Researcher: The target is a DUF4905 domain-containing protein from Sphingobacterium: MANQIISKAFNALFTYPIWRIEVDATHRLIAIETRNPDDTFPYFNVITFEGDQVLRDFRGISKEWVLAGIQCQKLVLKKISSHSPSDAGIQVVDCYDPTQQETWFNYIFLGMADQRIILRPKMIEDGLQQFLNLNTMTMEAKNDRSVKPFDSSIVYPVIYNGKIPQFLADFTMDDEVWINVLNDYFIWAFYEKTNNNHFQIRIVRSTKDELLESAVVVSQLSLKFFSIYFMVGKQIFLLTDNKREFVSYLV

The starting nanobody, numbered sequentially, is: QVQLQESGGGLVQAGGSLRLSCAASGRTFSINIMGWFRQAPGKEREFVAAILLRNGRTNYADSVKGRFTISRDNAKNTVYLQMNSLKPEDTAVYYCAANDHKLLLLGFYYWGQGTQVTVSS

Predicted complex (target, then binder):
Amino acid sequence: MANQIISKAFNALFTYPIWRIEVDATHRLIAIETRNPDDTFPYFNVITFEGDQVLRDFRGISKEWVLAGIQCQKLVLKKISSHSPSDAGIQVVDCYDPTQQETWFNYIFLGMADQRIILRPKMIEDGLQQFLNLNTMTMEAKNDRSVKPFDSSIVYPVIYNGKIPQFLADFTMDDEVWINVLNDYFIWAFYEKTNNNHFQIRIVRSTKDELLESAVVVSQLSLKFFSIYFMVGKQIFLLTDNKREFVSYLV
Amino acid sequence: QVQLQESGGGLVQAGGSLRLSCAASGRTFSINIMGWFRQAPGKEREFVAAILLRNGRTNYADSVKGRFTISRDNAKNTVYLQMNSLKPEDTAVYYCAANDHKLLLLGFYYWGQGTQVTVSS
């Protein structure tokens, strides 16, 4: 049964411009790094897939700290430096109780695995990689073959290079058309020019042969983004011109 | 981490051209966006151009659109900025920048040392 499915899930506005987004698809949480444009100081946020604030403007230790990930309802932060390739620092913060946190200044963040941080001690060259177990908050040897790679579950649309279906012919697409597949239907996305120097983003849901629904999800854009959206499950996520606004739709 | 090294700056007459290069080294496998910023004396650093390495999509500042072209060579982890029809107001230190996040246009975590471009009238 074809029904109106494209619907706004949330529109979240942050204190400062968004710099990085990470997703915990299992717990349906989104971590968002923002930075004060005056001094680039980082503030970290966590919201639900429904847009509810879980953590607001958690202040970073210093400018060198960045969002590394989110898993197991834990916010993961790391230290980086453009002038030192070996800077060490990892902070893990419980998203729902930020007083429950721990920081290691002697470990280098190497990546995420399922429910784990991959890390090594700073002082041991070619040192053994270890896991930090995000459920137990304990260090483990990195030799457990049952530990799976991290899967963010983020899906990006691809540029469609085929013949435009007839059911899309009446839209005035500006530049490329993007496509994604969800279950038994297609999600099309493209920019539409609305007047001089402005654009909107249209989403179209279709079967193979039939347009089911279209909606404008973001409007009054003065520029185009590198990725028109990203998707987790049946939910898409978009930015706007001011980069403080984070918009989401169910599709 | 990631190191960025710019090259290709110099002195050029107005109306001339320069080609800047930025090579990335280190843990480059996660880099998704590379770009260029510039800073003139006494002014704030400003965005010039960026490219998404995955599919080649580009963004340009209005002040350079039509004159500058950003391009990539993923095999060499290198991006280029072809600067044509240069004007004295293009004089600045040009910085290469990189980001390992696929979606953001705002935040760049890795920066090069910069290369001077001087456009004489």
């Amino acid at each position: 049964m074809a029904n109106q499915i494209i619907s706004k899930a949330f529109n979240a506005l942050f204190t400062y411009p968004i710099w990085r987004i990470e997703v915990d698809a299992t717990h349906r949480l989104i971590a968002i790094e923002t930075r004060n444009p005056d001094d680039t100081f980082p503030y970290f946020n966590v919201i639900t897939f429904e847009g509810d604030q879980v953590l607001r403007d958690f202040r970073g230790i210093s400018k060198e700290w960045v969002l590394a990930g989110i898993q197991c309802q834990k916010l993961v932060l790391k230290k980086i430096s453009s002038h030192s390739p070996s800077d060490a620092g990892i902070q893990v913060v419980d998203c729902y109780d930020p007083t429950q946190q721990e920081t290691w200044f002697n470990y280098i963040f190497l990546g995420m695995a399922d429910q784990r941080i991959i890390l090594r001690p700073k002082m041991i060259e070619d040192g053994l990689q270890q896991f930090l177990n995000l459920n137990t908050m304990t260090m483990e040897a990195k030799n457990d073959r049952s530990v799976k790679p991290f899967d963010s579950s983020i899906v990006y649309p691809v540029i469609y290079n085929g013949k435009i279906p007839q059911f899309l012919a009446d839209f005035t697409m500006d530049d490329e058309v993007w496509i994604n597949v969800l279950n038994d239907y297609f999600i099309w996305a493209f920019y539409e020019k609305t007047n001089n120097n402005h654009f909107q983003i249209r989403i179209v849901r279709s079967t193979k042969d039939e347009l089911l629904e279209s909606a404008v999800v973001v409007s009054q854009l003065s520029l185009k983004f590198f990725s028109i959206y990203f998707m987790v499950g049946k939910q898409i996520f978009l930015l706007t011109d001011n980069k403080r606004e984070f918009v989401s739709y169910l599709v | 981490q990631v190191q960025l090294q710019e090259s290709g700056g110099g002195l050029v007459q107005a109306g001339g051209s320069l080609r800047l290069s930025c090579a990335a080294s280190g843990r480059t496998f996660s880099i998704n966006i590379m770009g260029w910023f510039r800073q003139a004396p006494g002014k704030e650093r400003e965005f010039v151009a960026a490219i998404l390495l995955r599919n080649g999509r580009t963004n340009y500042a209005d002040s350079v659109k039509g004159r500058f072209t950003i391009s990539r060579d993923n095999a060499k982890n290198t991006v280029y900025l072809q600067m044509n029809s240069l004007k004295p107001e293009d004089t600045a230190v040009y910085y290469c920048a990189a980001n390992d996040h696929k979606l953001l246009l705002l935040g760049f975590y890795y920066w090069g040392q910069g290369t001077q471009v001087t456009v004489s009238s």

Modeller: Every structure and outcome here is a model's prediction, untested by experiment.

Researcher: What does L52T/L105Y do? These leucines, in CDR2 and CDR3, both rest against target F226.

Modeller: The mutant is expected to be a weaker binder. T52 only grazes F226, and Y105 moves to target F225, so the loss may reflect poorer hydrophobic cover for the F226 ring.

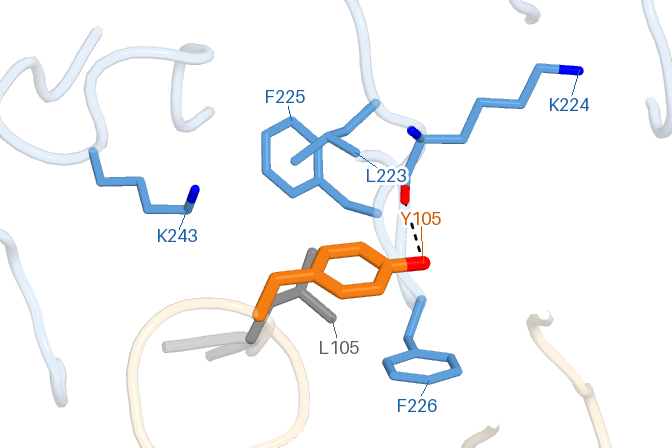
L105Y near target F225 and F226, with the old side chain gray, the new one orange and target residues blue. The close-ups each come from a single predicted structure, whose polar contacts are dashed; some don't hold up in repeat predictions, and the text doesn't count them.

Researcher: And N59A/Y109R? N59 in CDR2 touches target F226 and hydrogen-bonds to the K224 backbone. Y109 in CDR3 lies against target W19, R20, V66 and I80 and hydrogen-bonds to E33.

Modeller: Expect a far weaker binder, with no reliable placement on the target. Arginine may suit the tyrosine's partly hydrophobic site poorly, especially beside R20, though N59A could contribute.

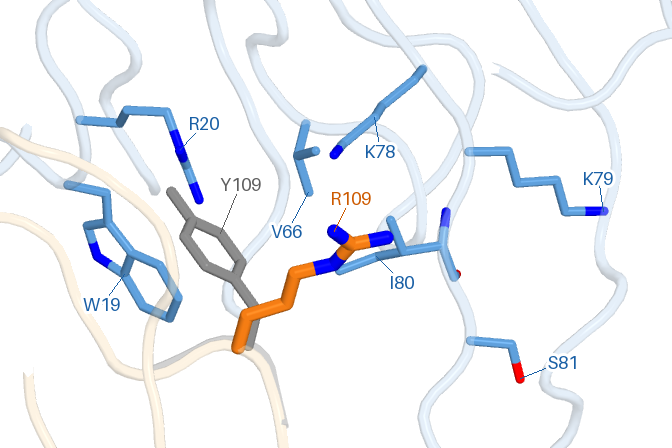
Y109R, overlaid on the earlier pose, near target W19, R20 and I80.

Researcher: L105V/Y109P changes that tyrosine too, plus a leucine touching target F226.

Modeller: Again a much weaker binder is expected, and no dependable pose emerges. Both mutants remove Y109, which suggests that its ring and hydroxyl anchor the loop.

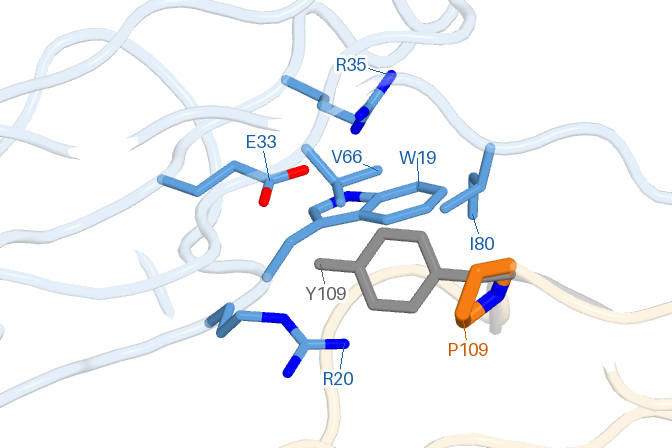
Y109P, overlaid on the earlier pose, near target W19, E33 and V66.

Researcher: What about N99T/H101Y/L106V in CDR3? N99 brushes target R20, H101 lies against R20 and hydrogen-bonds to the I21 backbone, and L106 meets K243.

Modeller: This is expected to be a stronger binder, and it becomes the parent sequence. Y101 keeps its predecessor's interactions and also packs against target I21, V106 adds W19, and T99 makes no lasting contact. The extra packing may help, but no substitution is isolated.

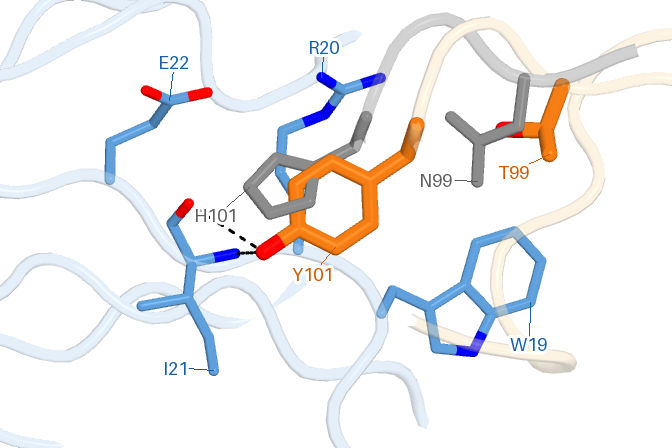
H101Y and N99T near target R20 and I21.

Researcher: Next is R57W/L103M/G107W. R57 in CDR2 forms a salt bridge with target E176 and touches W178 and F226. In CDR3, L103 contacts target F230 and G107 skims W19.

Modeller: The prediction is a weaker binder in a shifted pose. W57 meets target I159 and W178 without the salt bridge, and M103 makes only glancing contacts. W107 reaches target I18, W19 and K243, but binder L104 and L105 lose contacts, so the added bulk may displace the loop.

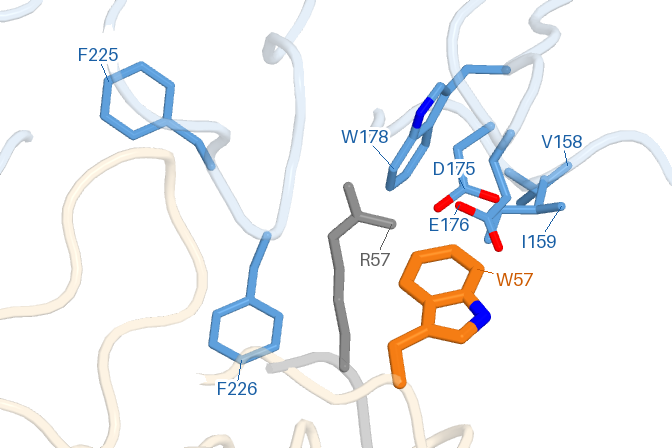
R57W near target I159, E176 and W178.

Researcher: How does L52V/R57P/L104I fare? L52 and R57 touch target F226, R57 pairs with E176, and L104 in CDR3 sits against I18, W19 and L239.

Modeller: It is expected to be a weaker binder. V52 still reaches F226, but P57 scarcely does, and I104 moves to target S227, Y229 and F230. Losing the salt bridge is one plausible cost.

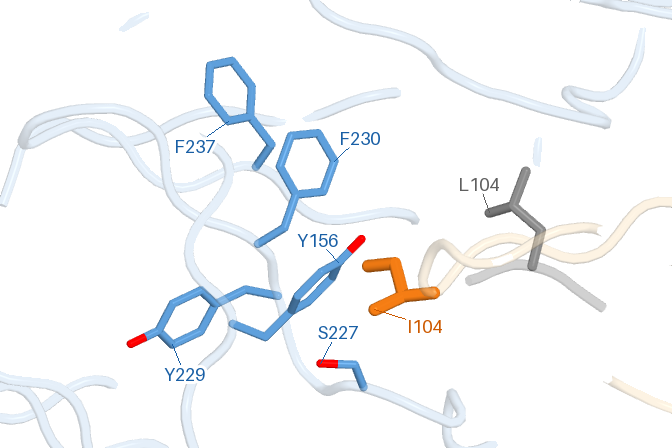
L104I near target S227, Y229 and F230, with the old binder overlaid on the new pose.

Researcher: And I33V/L52Y/Y101K? I33 in CDR1 and L52 contact target F226, while Y101 meets R20 and I21.

Modeller: A far weaker binder is expected, with no trustworthy pose. Lysine would put positive charge beside R20, and tyrosine might crowd F226, but both explanations are conjecture.

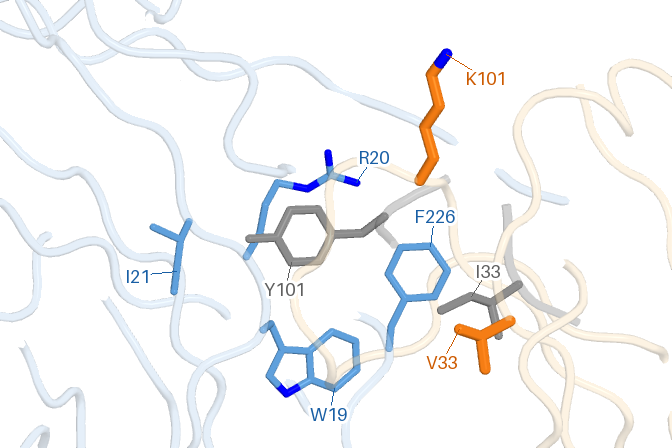
Y101K and I33V with target R20, I21 and F226.

Researcher: Consider Y101F/L105S/Y109H. Y101 hydrogen-bonds to the target's I21 backbone, L105 touches F226, and Y109 now hydrogen-bonds to both R20 and E33.

Modeller: That should be a weaker binder. F101 keeps its packing but has no hydroxyl for the hydrogen bond, and S105 leaves F226. H109 still bonds to E33 but loses R20. These losses probably add up.

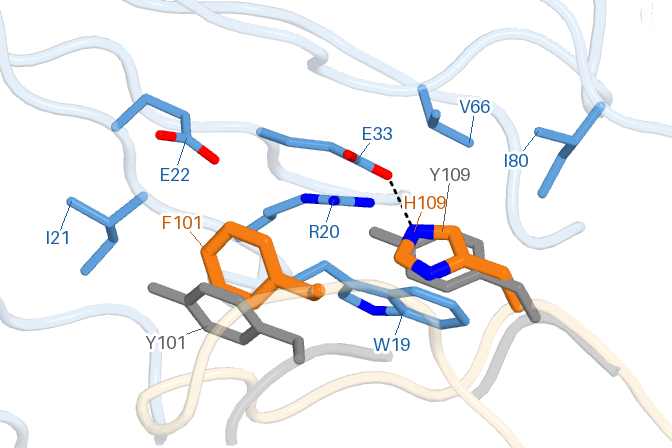
Y109H and Y101F near target R20, I21 and E33.

Researcher: What of N59V/G107F? N59 meets target F226 and the K224 backbone, and G107 lightly touches W19.

Modeller: This mutant is expected to be a weaker binder. V59 keeps F226 without the hydrogen bond. F107 settles against target I18, W19 and K243, while binder L104 moves toward target Y229 and F230, and V106 loses K243. Like tryptophan, a ring at 107 seems to take its neighbours' contacts.

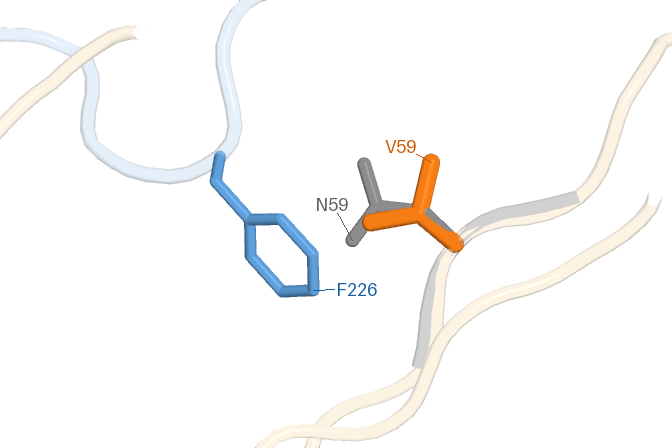
N59V beside target F226, with the old binder overlaid on the new pose.

Researcher: R57H/N59P/Y101F alters the residues that bond to target E176, K224 and I21, respectively.

Modeller: The pose shifts, and a much weaker binder is expected. All three bonds disappear, and binder L104 leaves target I18 and W19. A new hydrogen bond from H57 to the target's F226 backbone apparently cannot compensate.

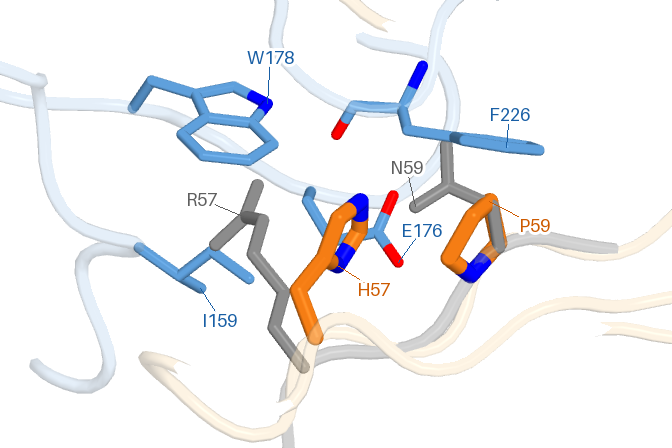
R57H and N59P near target E176, W178 and F226, with the old binder overlaid on the new pose.

Researcher: And N32K/N59I/K102S? N32 in CDR1 has no stable contact, N59 meets target K224 and F226, and K102 in CDR3 lies against Y156.

Modeller: We expect a stronger binder, making this the new parent sequence. I59 gives up the hydrogen bond but covers target F225 and F226, and framework F47 gains target L223. K32 stays clear, and S102 just brushes F226. Broader hydrophobic contact may be the benefit, though the three substitutions are inseparable here.

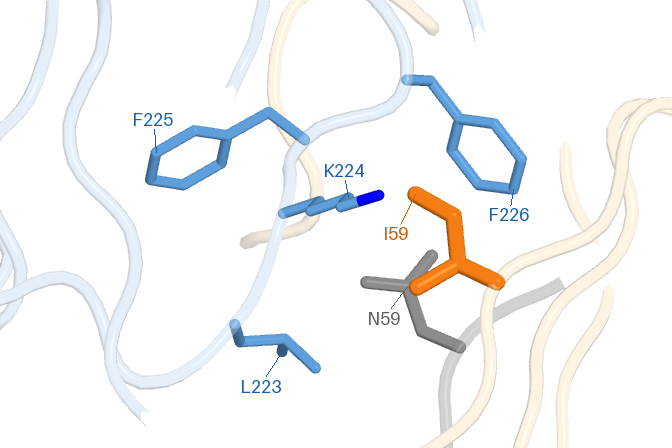
N59I near target L223, F225 and F226.

Researcher: How about T58S/S102T/Y110F? T58 in CDR2 and S102 skim target F226, and Y110 in CDR3 rests on I80.

Modeller: It is expected to be a comparable binder, so the parent sequence stays. S58 still skims F226, T102 has no persistent contact, and F110 keeps I80, suggesting that this hydroxyl matters little.

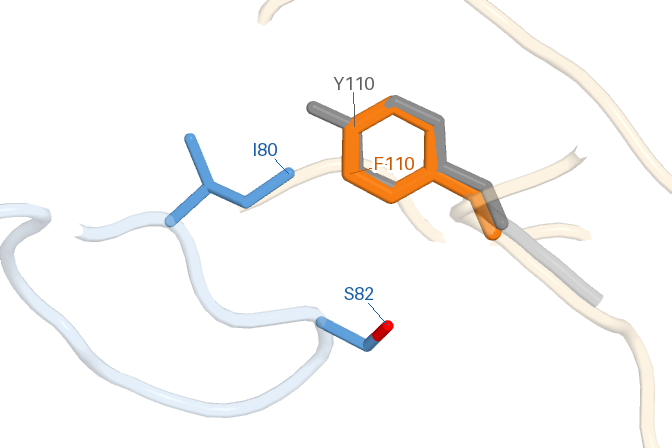
Y110F near target I80 and S82.

Researcher: Then L103G/L105G? L103 now contacts target Y156 and F230, and L105 touches F226.

Modeller: The result is expected to be a stronger binder and is carried forward. The glycines touch little, and binder V106 loses target W19. However, S102 gains a backbone hydrogen bond with target S227, and L104 adds S227 and F230. Glycine's flexibility may let the loop seat L104 better.

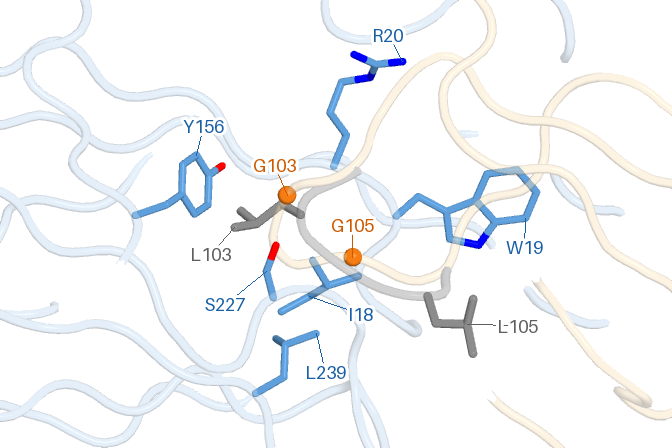
L105G and L103G near target W19, Y156 and S227, with the old binder overlaid on the new pose.

Researcher: What happens with I33V/Y101H? I33 touches target F226, and Y101 meets R20 and the I21 backbone.

Modeller: A weaker binder is expected. V33 and H101 retain the packing, but the hydrogen bond to I21 goes, although histidine made it in the starting design. Binder Q1 also loses target S84, P85 and D87. Together these losses may outweigh a new backbone bond between binder G107 and target W19.

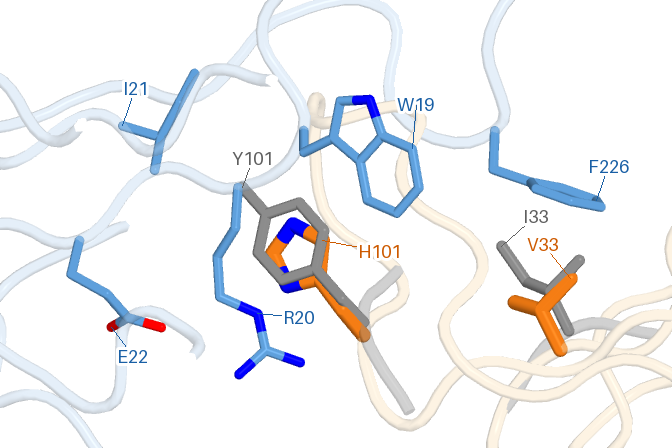
Y101H and I33V with target R20, I21 and F226.

Researcher: And R27K/A50S/G105D? R27 in CDR1 sits near the like-charged target R120, A50 in CDR2 touches F226, and G105 grazes I18, W19, R20 and L239.

Modeller: This one is predicted to be a weaker binder. K27 remains near R120, and S50 keeps F226. D105 forms a salt bridge with target K243, but backbone bonds from binder S102 to target S227 and from V106 to target I18 vanish. The loop's shape may matter more than that charge pair.

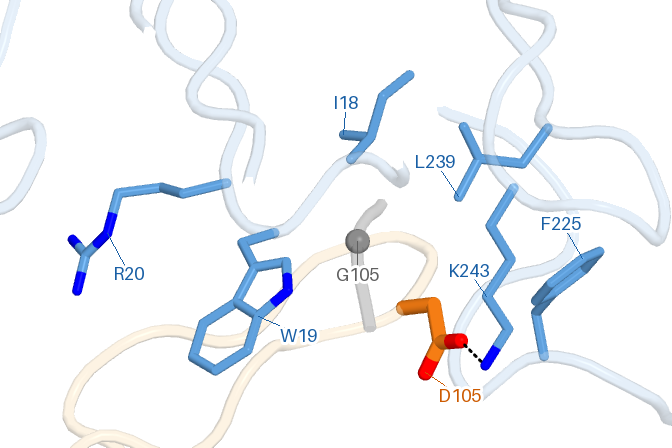
G105D near target F225 and K243.

Researcher: What about I59L/Y101F/Y110E? I59 covers target F225 and F226, Y101 bonds to the I21 backbone, and Y110 contacts I80 and S82.

Modeller: Expect a weaker binder. L59 keeps both rings and adds target K224, but F101 lacks the hydrogen bond, E110 makes no stable contact, and binder Q1 loses two hydrogen bonds. Glutamate probably suits the hydrophobic I80 poorly.

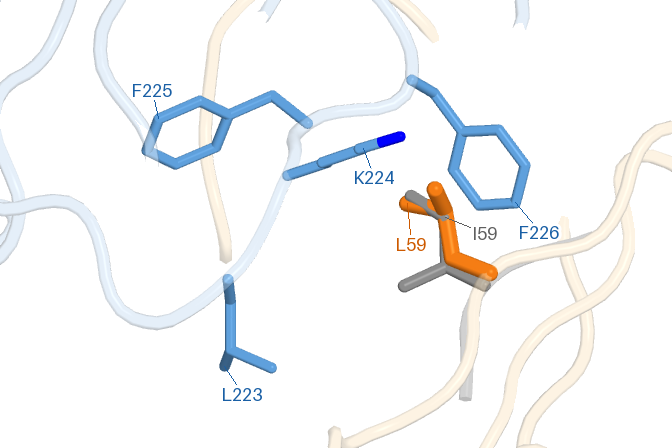
I59L near target K224, F225 and F226.

Researcher: Which design is best overall?

Modeller: The one carrying N32K/N59I/N99T/H101Y/K102S/L103G/L105G/L106V. It has a confidently modelled interface and is expected to be a far stronger binder than the start: QVQLQESGGGLVQAGGSLRLSCAASGRTFSIKIMGWFRQAPGKEREFVAAILLRNGRTIYADSVKGRFTISRDNAKNTVYLQMNSLKPEDTAVYYCAATDYSGLGVGFYYWGQGTQVTVSS

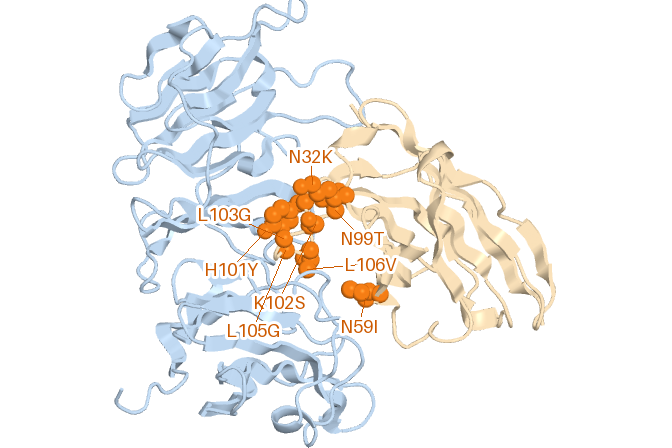
The final complex, with the target pale blue, the binder pale orange and side chains that differ from the start as orange spheres.

Researcher: What does this target want from a binder?

Modeller: The predictions favor hydrophobic side chains around target F226, supplied by binder I33, A50, L52 and I59, with R57 pairing with target E176. In CDR3 they favor tyrosine at 109 for target W19, R20 and E33, and tyrosine at 101 for R20 and the I21 backbone. D100 pairs with target R20 and K78, and an aromatic ring at 110 covers I80. Glycines at 103 and 105 appear to let L104 nestle among target I21, F230, F237, L238 and L239.

Though these changes always came in combination, the predictions argue against replacing Y109 or R57, losing the hydrogen bond at 101, putting a large ring at 107, or placing an acidic residue at 105 or 110.